Designing a minibinder against TsaE

The target, tRNA threonylcarbamoyladenosine biosynthesis protein TsaE from Acidobacteriota: MNAAAPNDTVPTGESVSRSPEETFEAGRRVGLRLAGGEIILLSGPLGAGKTVFVKGLAAALGLDPAEVSSPSFTLVNRHEEGRLLLYHIDLYRLDEGASSAHAVDLDELLSDERAVIVIEWAERMGRYPLPSPVWRVRIEGDGEEARRIQIMRADI

The starting binder, a 68-residue helical minibinder: SEEEEIEKLAKQLQKLYKEIRKAGGKDKEKIEEFEKLAEELRNVSDDPAAIILSIIFSKALKKLLKKQ

Here is the predicted structure of the unmutated complex.
Amino acid sequence: MNAAAPNDTVPTGESVSRSPEETFEAGRRVGLRLAGGEIILLSGPLGAGKTVFVKGLAAALGLDPAEVSSPSFTLVNRHEEGRLLLYHIDLYRLDEGASSAHAVDLDELLSDERAVIVIEWAERMGRYPLPSPVWRVRIEGDGEEARRIQIMRADI
Amino acid sequence: SEEEEIEKLAKQLQKLYKEIRKAGGKDKEKIEEFEKLAEELRNVSDDPAAIILSIIFSKALKKLLKKQ
Repeated sequence: MNAAAPNDTVPTGESVSRSPEETFEAGRRVGLRLAGGEIILLSGPLGAGKTVFVKGLAAALGLDPAEVSSPSFTLVNRHEEGRLLLYHIDLYRLDEGASSAHAVDLDELLSDERAVIVIEWAERMGRYPLPSPVWRVRIEGDGEEARRIQIMRADI
Repeated sequence: SEEEEIEKLAKQLQKLYKEIRKAGGKDKEKIEEFEKLAEELRNVSDDPAAIILSIIFSKALKKLLKKQ
């Protein structure tokens, strides 16, 4: 028998990343466990590696990580070419954009039950109670120091 | 304020979510109330965080009911 059945639960816990490559791999490990419909809230300071983490996650879905970038102009990026539909959102840019009309039709996110939603700059969401199926990823550190990556369920 | 109203609605939705889960997804009246409050949250303002929050709760309910 093989070791374990396929795992559809996002792994939780704490790890240390000493390079962009290790941060990418942390994202990839999460992406391998996605079954569809997950919502992942990323927080951490500028330069912590949030987008590198998302590139790893996307690679696990079969997407080209070079085509994944922080959604600065579009506010929401949609990636359809992988095994799951991925929405990549920058909440900081949405808050600063002044109008949800520019932010694409967010109601589209509701219609896709199997889409994965990844939200960068999700610190603001920490003030609200959230249902159990949401995960928080916090990346701490900057510059050339090691990063601490914490993955938690969002249920309080 | 809008922030206080968003937080109040989110607290109500979380409470209803937990109650619906405990009832095995069979409390039709609480499901209808949840759907009303999620729509209210969706429409409280143009604030993208409120809209995303409404989407999060709506998706969580749909996932819960599909597994029942």

The site on the target combines a hydrophobic patch (Ile39, Leu106, Leu109, Leu110, Ile117, Met125), a loop running from Tyr128 to Ser132, and charged residues including Asp107, Glu113 and Arg127. The binder meets it mainly with helices 1 and 3. All structures and binding outcomes here come from a prediction model, not from experiment.

Each mutant is made from the baseline, the best design so far, and replaces it only by coming out ahead. Edited residues are the binder's, and the partners they contact are the target's.

1. Problem: Glu7 packs against Tyr128, and Ile56 against Ile39 and Pro131. What do E7N and I56Y do? Solution: They are predicted to weaken binding greatly, leaving no reliable placement of the binder. Tyrosine may be too bulky for isoleucine's hydrophobic seat, though either edit could be responsible.

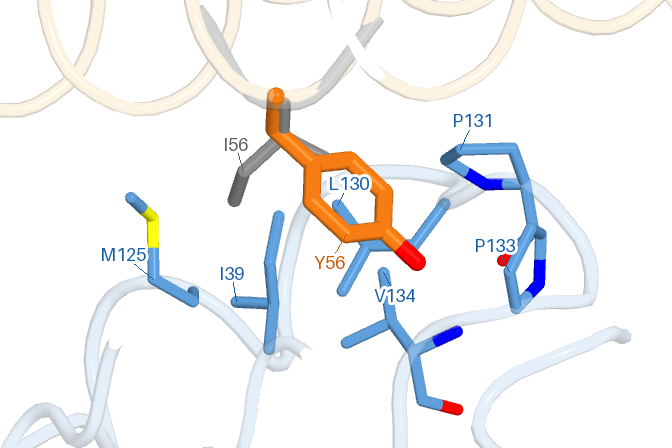
I56Y overlaid on the baseline pose near Ile39 and Pro131, with the old side chain gray, the new one orange and target residues blue. These views use one predicted model apiece and draw its polar contacts as dashes; only those that persist from model to model count as bonds in the text.

2. Problem: Glu3 forms a salt bridge with Arg127, Ile52 touches Ile89, and Phe57 rests on Pro131. How do E3N, I52Y and F57I fare? Solution: The mutant comes out far behind in the prediction, with no dependable pose. Lost charge, crowding and a missing ring are all plausible causes.

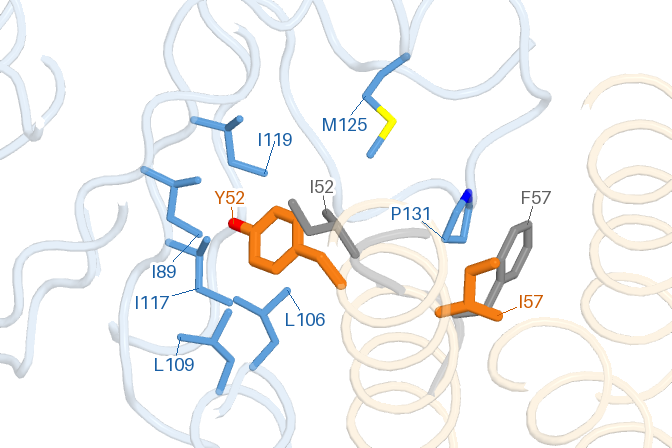
I52Y and F57I overlaid on the baseline pose near Ile89, Leu106 and Pro131.

3. Problem: Ala10, in helix 1, lies against Pro129. What follows from A10F? Solution: It is expected to reduce affinity sharply. Phe10 touches both Tyr128 and Pro129, but its bulk probably keeps the helix from sitting close to the loop.

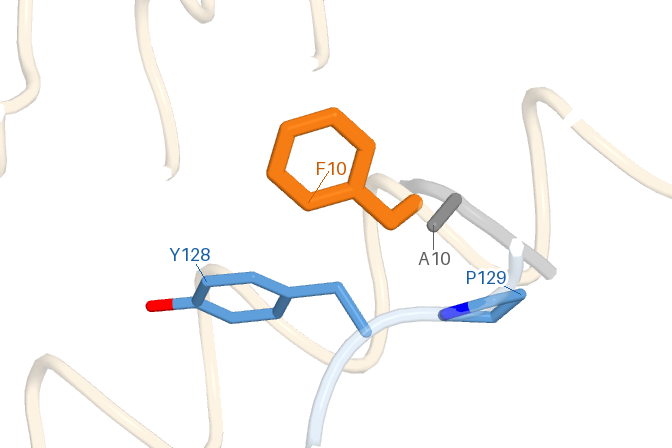
A10F beside Tyr128 and Pro129.

4. Problem: Lys11 packs on Pro129, and Lys66 pairs with Glu113. What about K11M with K66H? Solution: This mutant is predicted to bind better and becomes the baseline. Both new side chains only graze their partners, while binder Ile52 gains Leu106. These contacts offer no clear explanation.

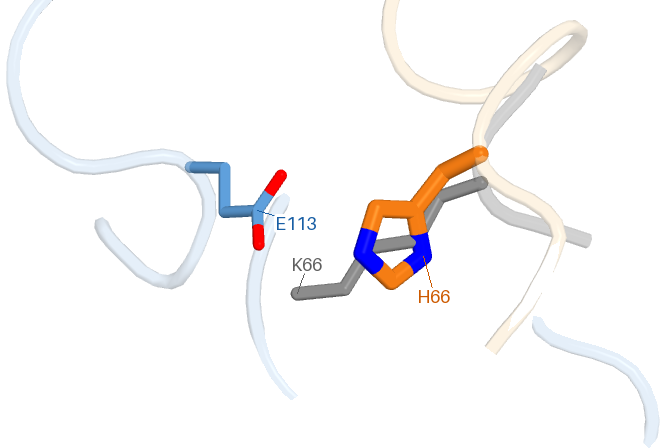
K66H beside Glu113.

5. Problem: In helix 3, Ile55 contacts Leu106, Leu109 and Leu110, Lys59 touches Ile117 and hydrogen-bonds to the Leu109 backbone, and His66 grazes Glu113. What do I55F, K59I and H66K do? Solution: By the model, binding becomes much less likely. Phe55 adds Ile117, Lys66 scarcely reaches Glu113, and Ile59 packs on Leu110 without a hydrogen bond. Losing that polar anchor may contribute.

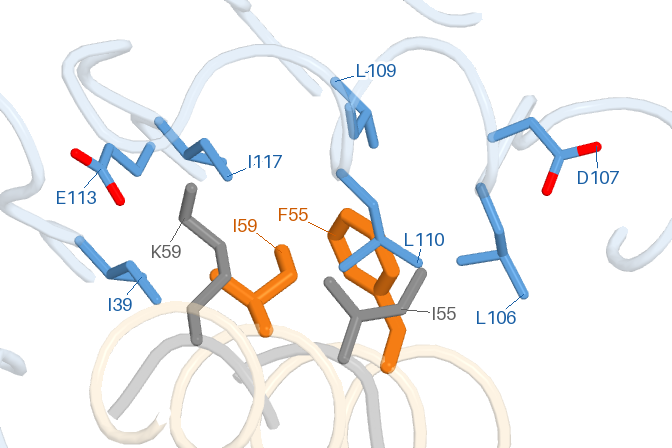
I55F and K59I near Leu106, Leu109, Leu110 and Ile117.

6. Problem: Gln14 packs along Pro129 and Leu130, hydrogen-bonding to the latter's backbone, while Phe57 covers Leu130 and Pro131. How do Q14N and F57H compare? Solution: The mutant is predicted to bind worse. Asn14 keeps the bond but loses the packing, and His57 trades Leu130 for a backbone bond to Pro129. Smaller, polar side chains seem to cover this loop less well.

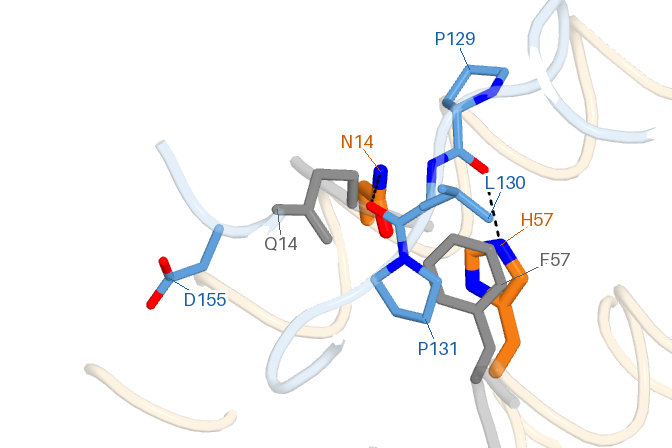
Q14N and F57H along Pro129, Leu130 and Pro131.

7. Problem: Gln14 holds the Leu130 backbone, Ile56 sits among Ile39, Met125 and Pro131, and Lys59 bonds to the Leu109 backbone. What comes of Q14Y, I56W and K59R? Solution: The prediction puts them far behind and finds no trustworthy pose. A large ring at 56 is again a suspect, although it is not tested alone.

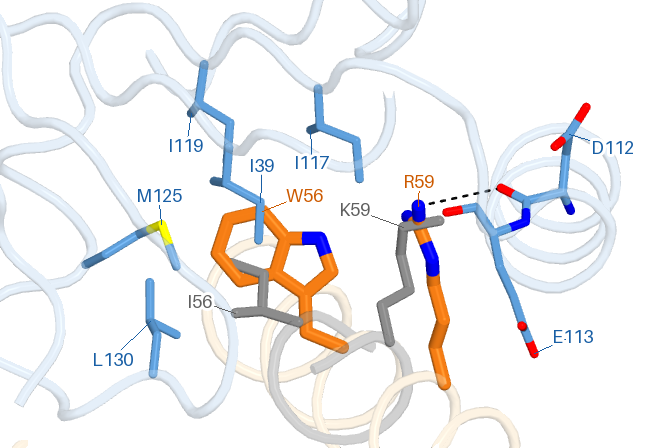
K59R and I56W near Ile39, Glu113, Ile117 and Met125.

8. Problem: Tyr17, in helix 1, packs on Pro131 and hydrogen-bonds to Ser132. What does Y17L do? Solution: It is expected to reduce affinity. Leu17 hardly reaches Pro131 and has no polar group to offer Ser132, which may explain the loss.

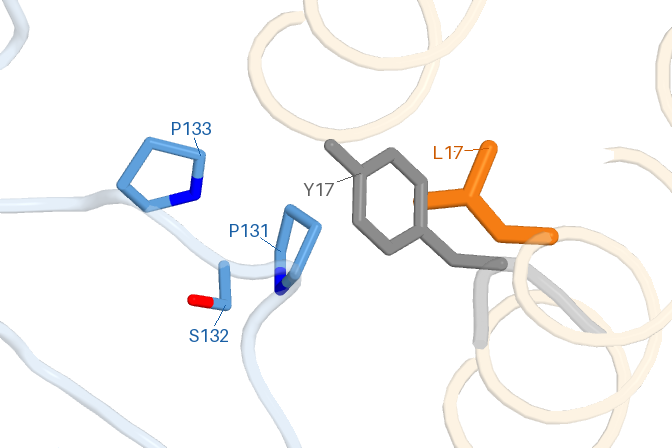
Y17L beside Pro131 and Ser132.

9. Problem: Glu7 lies against Tyr128. How does E7F fare? Solution: Binding is predicted to weaken greatly. Phe7 touches Tyr128 and Pro129, while binder Ala10 loses Tyr128 and binder Gln14 stops packing on Leu130. The contacts do not account for so large a drop.

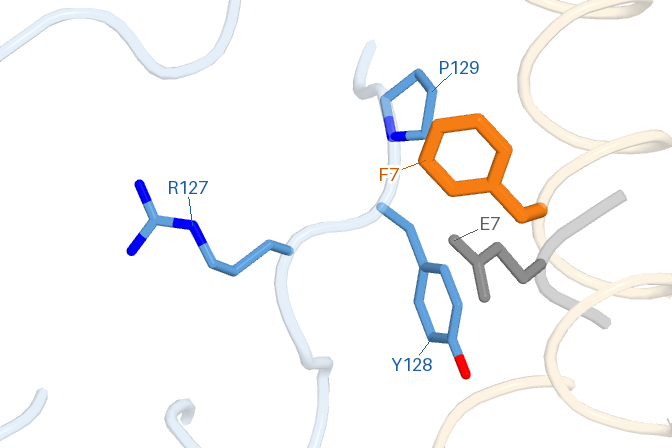
E7F near Arg127, Tyr128 and Pro129.

10. Problem: Tyr17 still contacts Pro131 and Ser132. What does Y17E do? Solution: It is expected to enhance affinity and joins the baseline. Glu17 keeps the Pro131 packing and hydrogen-bonds to the Ser132 backbone, as binder Arg21 now does too. Taken with Y17L, this suggests that a hydrogen-bonding tip matters more here than a ring.

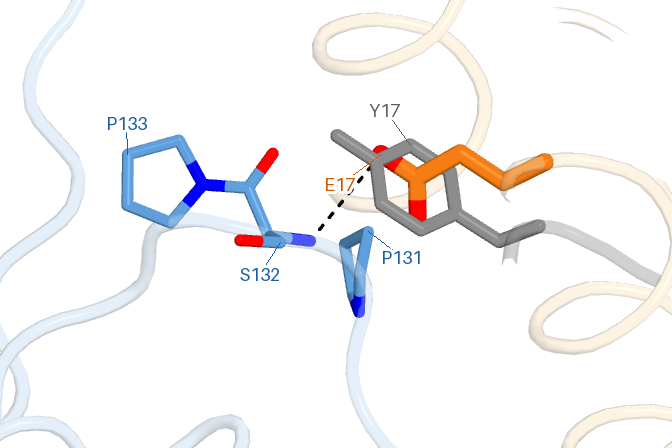
Y17E beside Pro131 and Ser132.

11. Problem: With Glu17 in place, Glu7 still packs on Tyr128. What does E7F do now? Solution: Predicted binding is about unchanged, so the baseline stays. Phe7 spreads over Arg127, Tyr128 and Pro129. The contrast with mutant 9 suggests that this edit's effect depends on the rest of the binder.

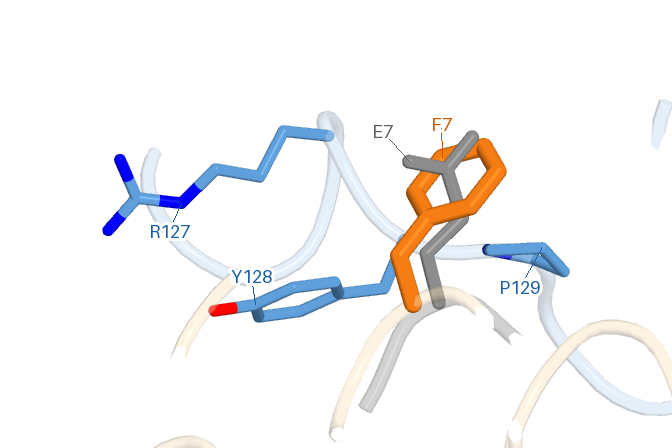
E7F against Arg127, Tyr128 and Pro129.

12. Problem: Ile6, early in helix 1, touches Tyr128. What follows from I6L? Solution: The mutant comes out behind in the prediction. Leu6 keeps Tyr128, but binder Ile51 and Ile52 lose Leu106, and binder Arg42 loses its salt bridge to Asp107. The altered branching may shift how the whole binder sits.

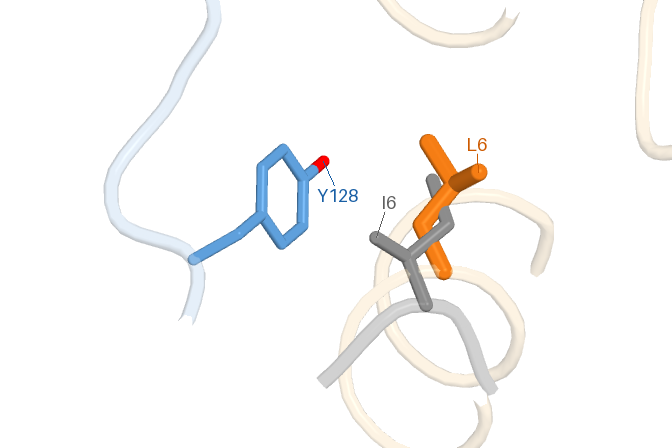
I6L beside Tyr128.

13. Problem: In this baseline, Glu3 only brushes Tyr128. How does E3Y compare? Solution: By the model, it is less likely to bind. Tyr3 packs on Arg127 but cannot form the salt bridge seen in the starting design, so negative charge may suit this position better.

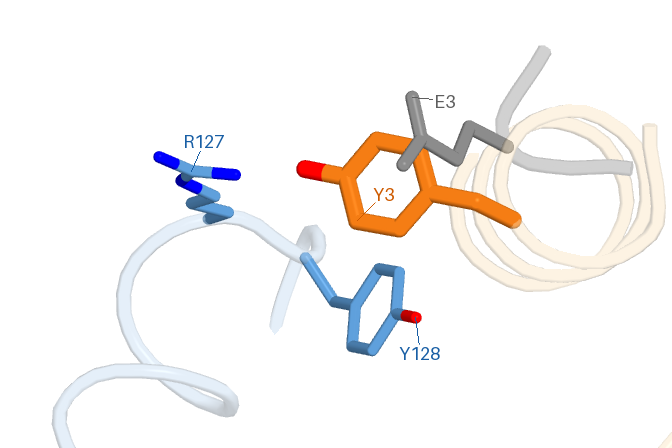
E3Y near Arg127 and Tyr128.

14. Problem: Ala10 touches Pro129, Arg42 in helix 2 pairs with Asp107, and Ile55 contacts Leu106, Leu109 and Leu110. What do A10N, R42K and I55K do? Solution: Predicted binding is far worse, with no settled pose. Burying lysine's charge among leucines is a likely cost, and Asn10 may add crowding.

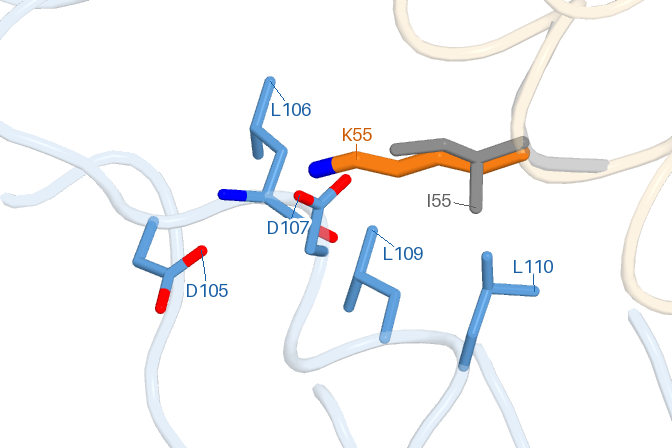
I55K overlaid on the baseline pose near Leu106, Leu109 and Leu110.

15. Problem: Ile51 touches Leu106, Phe57 covers Leu130 and Pro131, and Lys63 skims Gly36 and Gly37. What comes of I51F, F57Y and K63R? Solution: The mutant comes out roughly level in the prediction and is not kept. Phe51 moves to Ala101 and Val104, Tyr57 bonds to the Pro129 and Leu130 backbones, and Arg63 to those of Gly37 and Pro133. Losses elsewhere, including binder Arg42's salt bridge, may offset these gains.

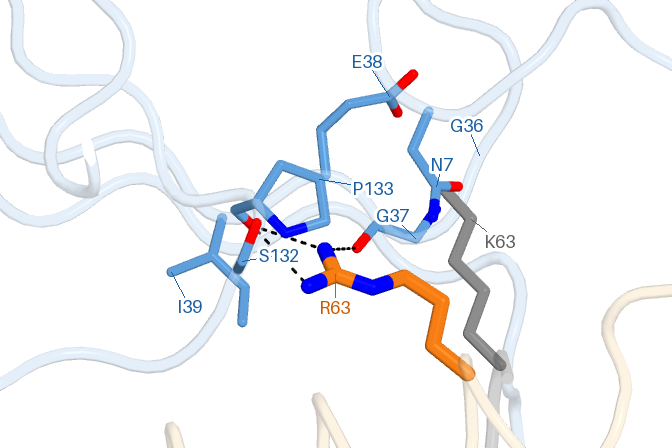
K63R near Gly36, Gly37 and Pro133.

16. Problem: Glu7 touches Tyr128, Lys59 now bonds to the Asp112 and Ala115 backbones, and Lys63 skims Gly36 and Gly37. How do E7F, K59R and K63R fare? Solution: They are predicted to strengthen binding, and all three enter the baseline. Phe7 covers Tyr128 and Pro129, Arg59 adds backbone bonds to Gly37 and Glu113, and Arg63 also bonds to the Glu113 backbone. Arginine's multiple donors plausibly suit these exposed carbonyls, but no edit can be credited alone.

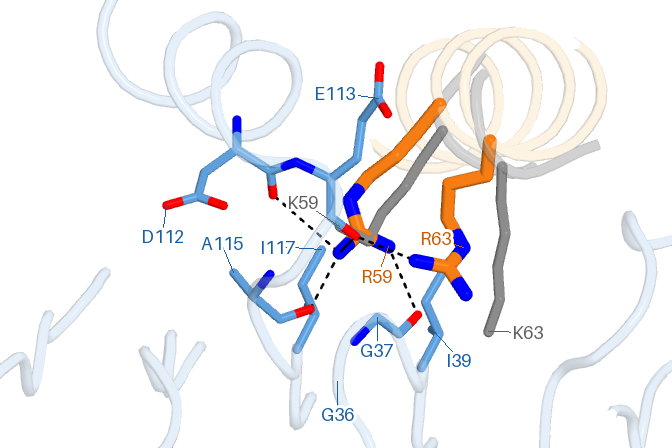
K59R and K63R near Gly37, Asp112, Glu113 and Ala115.

17. Problem: Glu3 pairs with Arg127, Arg42 holds Asp107 and the Ala103 backbone, and Phe57 spans Pro129 to Pro131. What do E3P, R42K and F57W do? Solution: They are expected to reduce affinity. Pro3 loses the salt bridge, and Lys42 keeps only Asp107. Trp57 retains the packing and bonds to the Pro129 backbone, while binder Gln14 loses its bond to Leu130. The missing polar links may outweigh that gain.

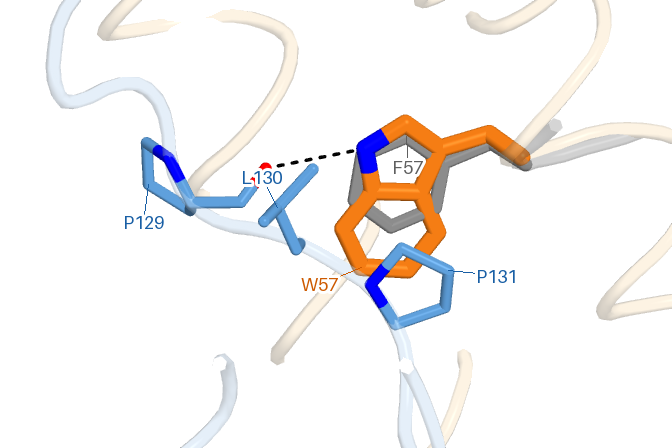
F57W against Pro129, Leu130 and Pro131.

The best design is mutant 16, carrying E7F, K11M, Y17E, K59R, K63R and K66H. It is predicted to bind far better than the start, with a confidently modelled interface.

Its sequence: SEEEEIFKLAMQLQKLEKEIRKAGGKDKEKIEEFEKLAEELRNVSDDPAAIILSIIFSRALKRLLHKQ

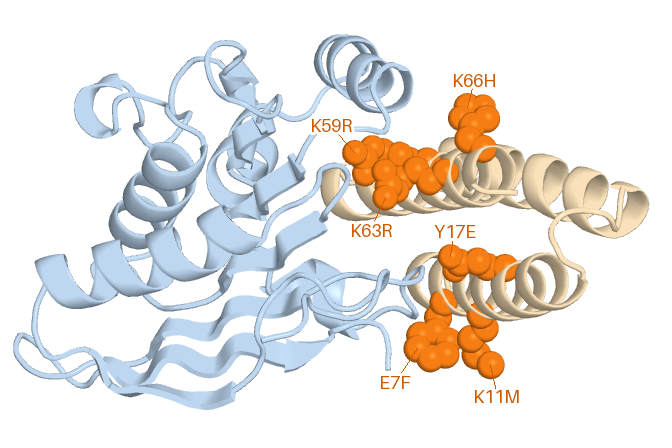
The final complex, with the target pale blue, the binder pale orange and the changed side chains as orange spheres.

The predictions favor a binder that lays compact hydrophobic side chains, Ile52, Ile55 and Ile56, on the target's hydrophobic patch. Along the target's Tyr128 to Ser132 loop, they favor binder Ile6, a small Ala10, Gln14 and Glu17 for backbone hydrogen bonds, and a ring such as Phe57. At the edges, binder Glu3 and Arg42 supply salt bridges, while Arg59 and Arg63 reach the backbone around target Gly37 and Glu113. Phe7, Met11 and His66 are retained without evidence of individual benefit.

The predictions argue against bulk at binder position 10, leucine at 6 or 17, and tyrosine at 3. On the weaker evidence of combined edits, they also disfavor large rings at 52, 55 or 56, charge at 55, and removing the hydrogen-bond donor at 59.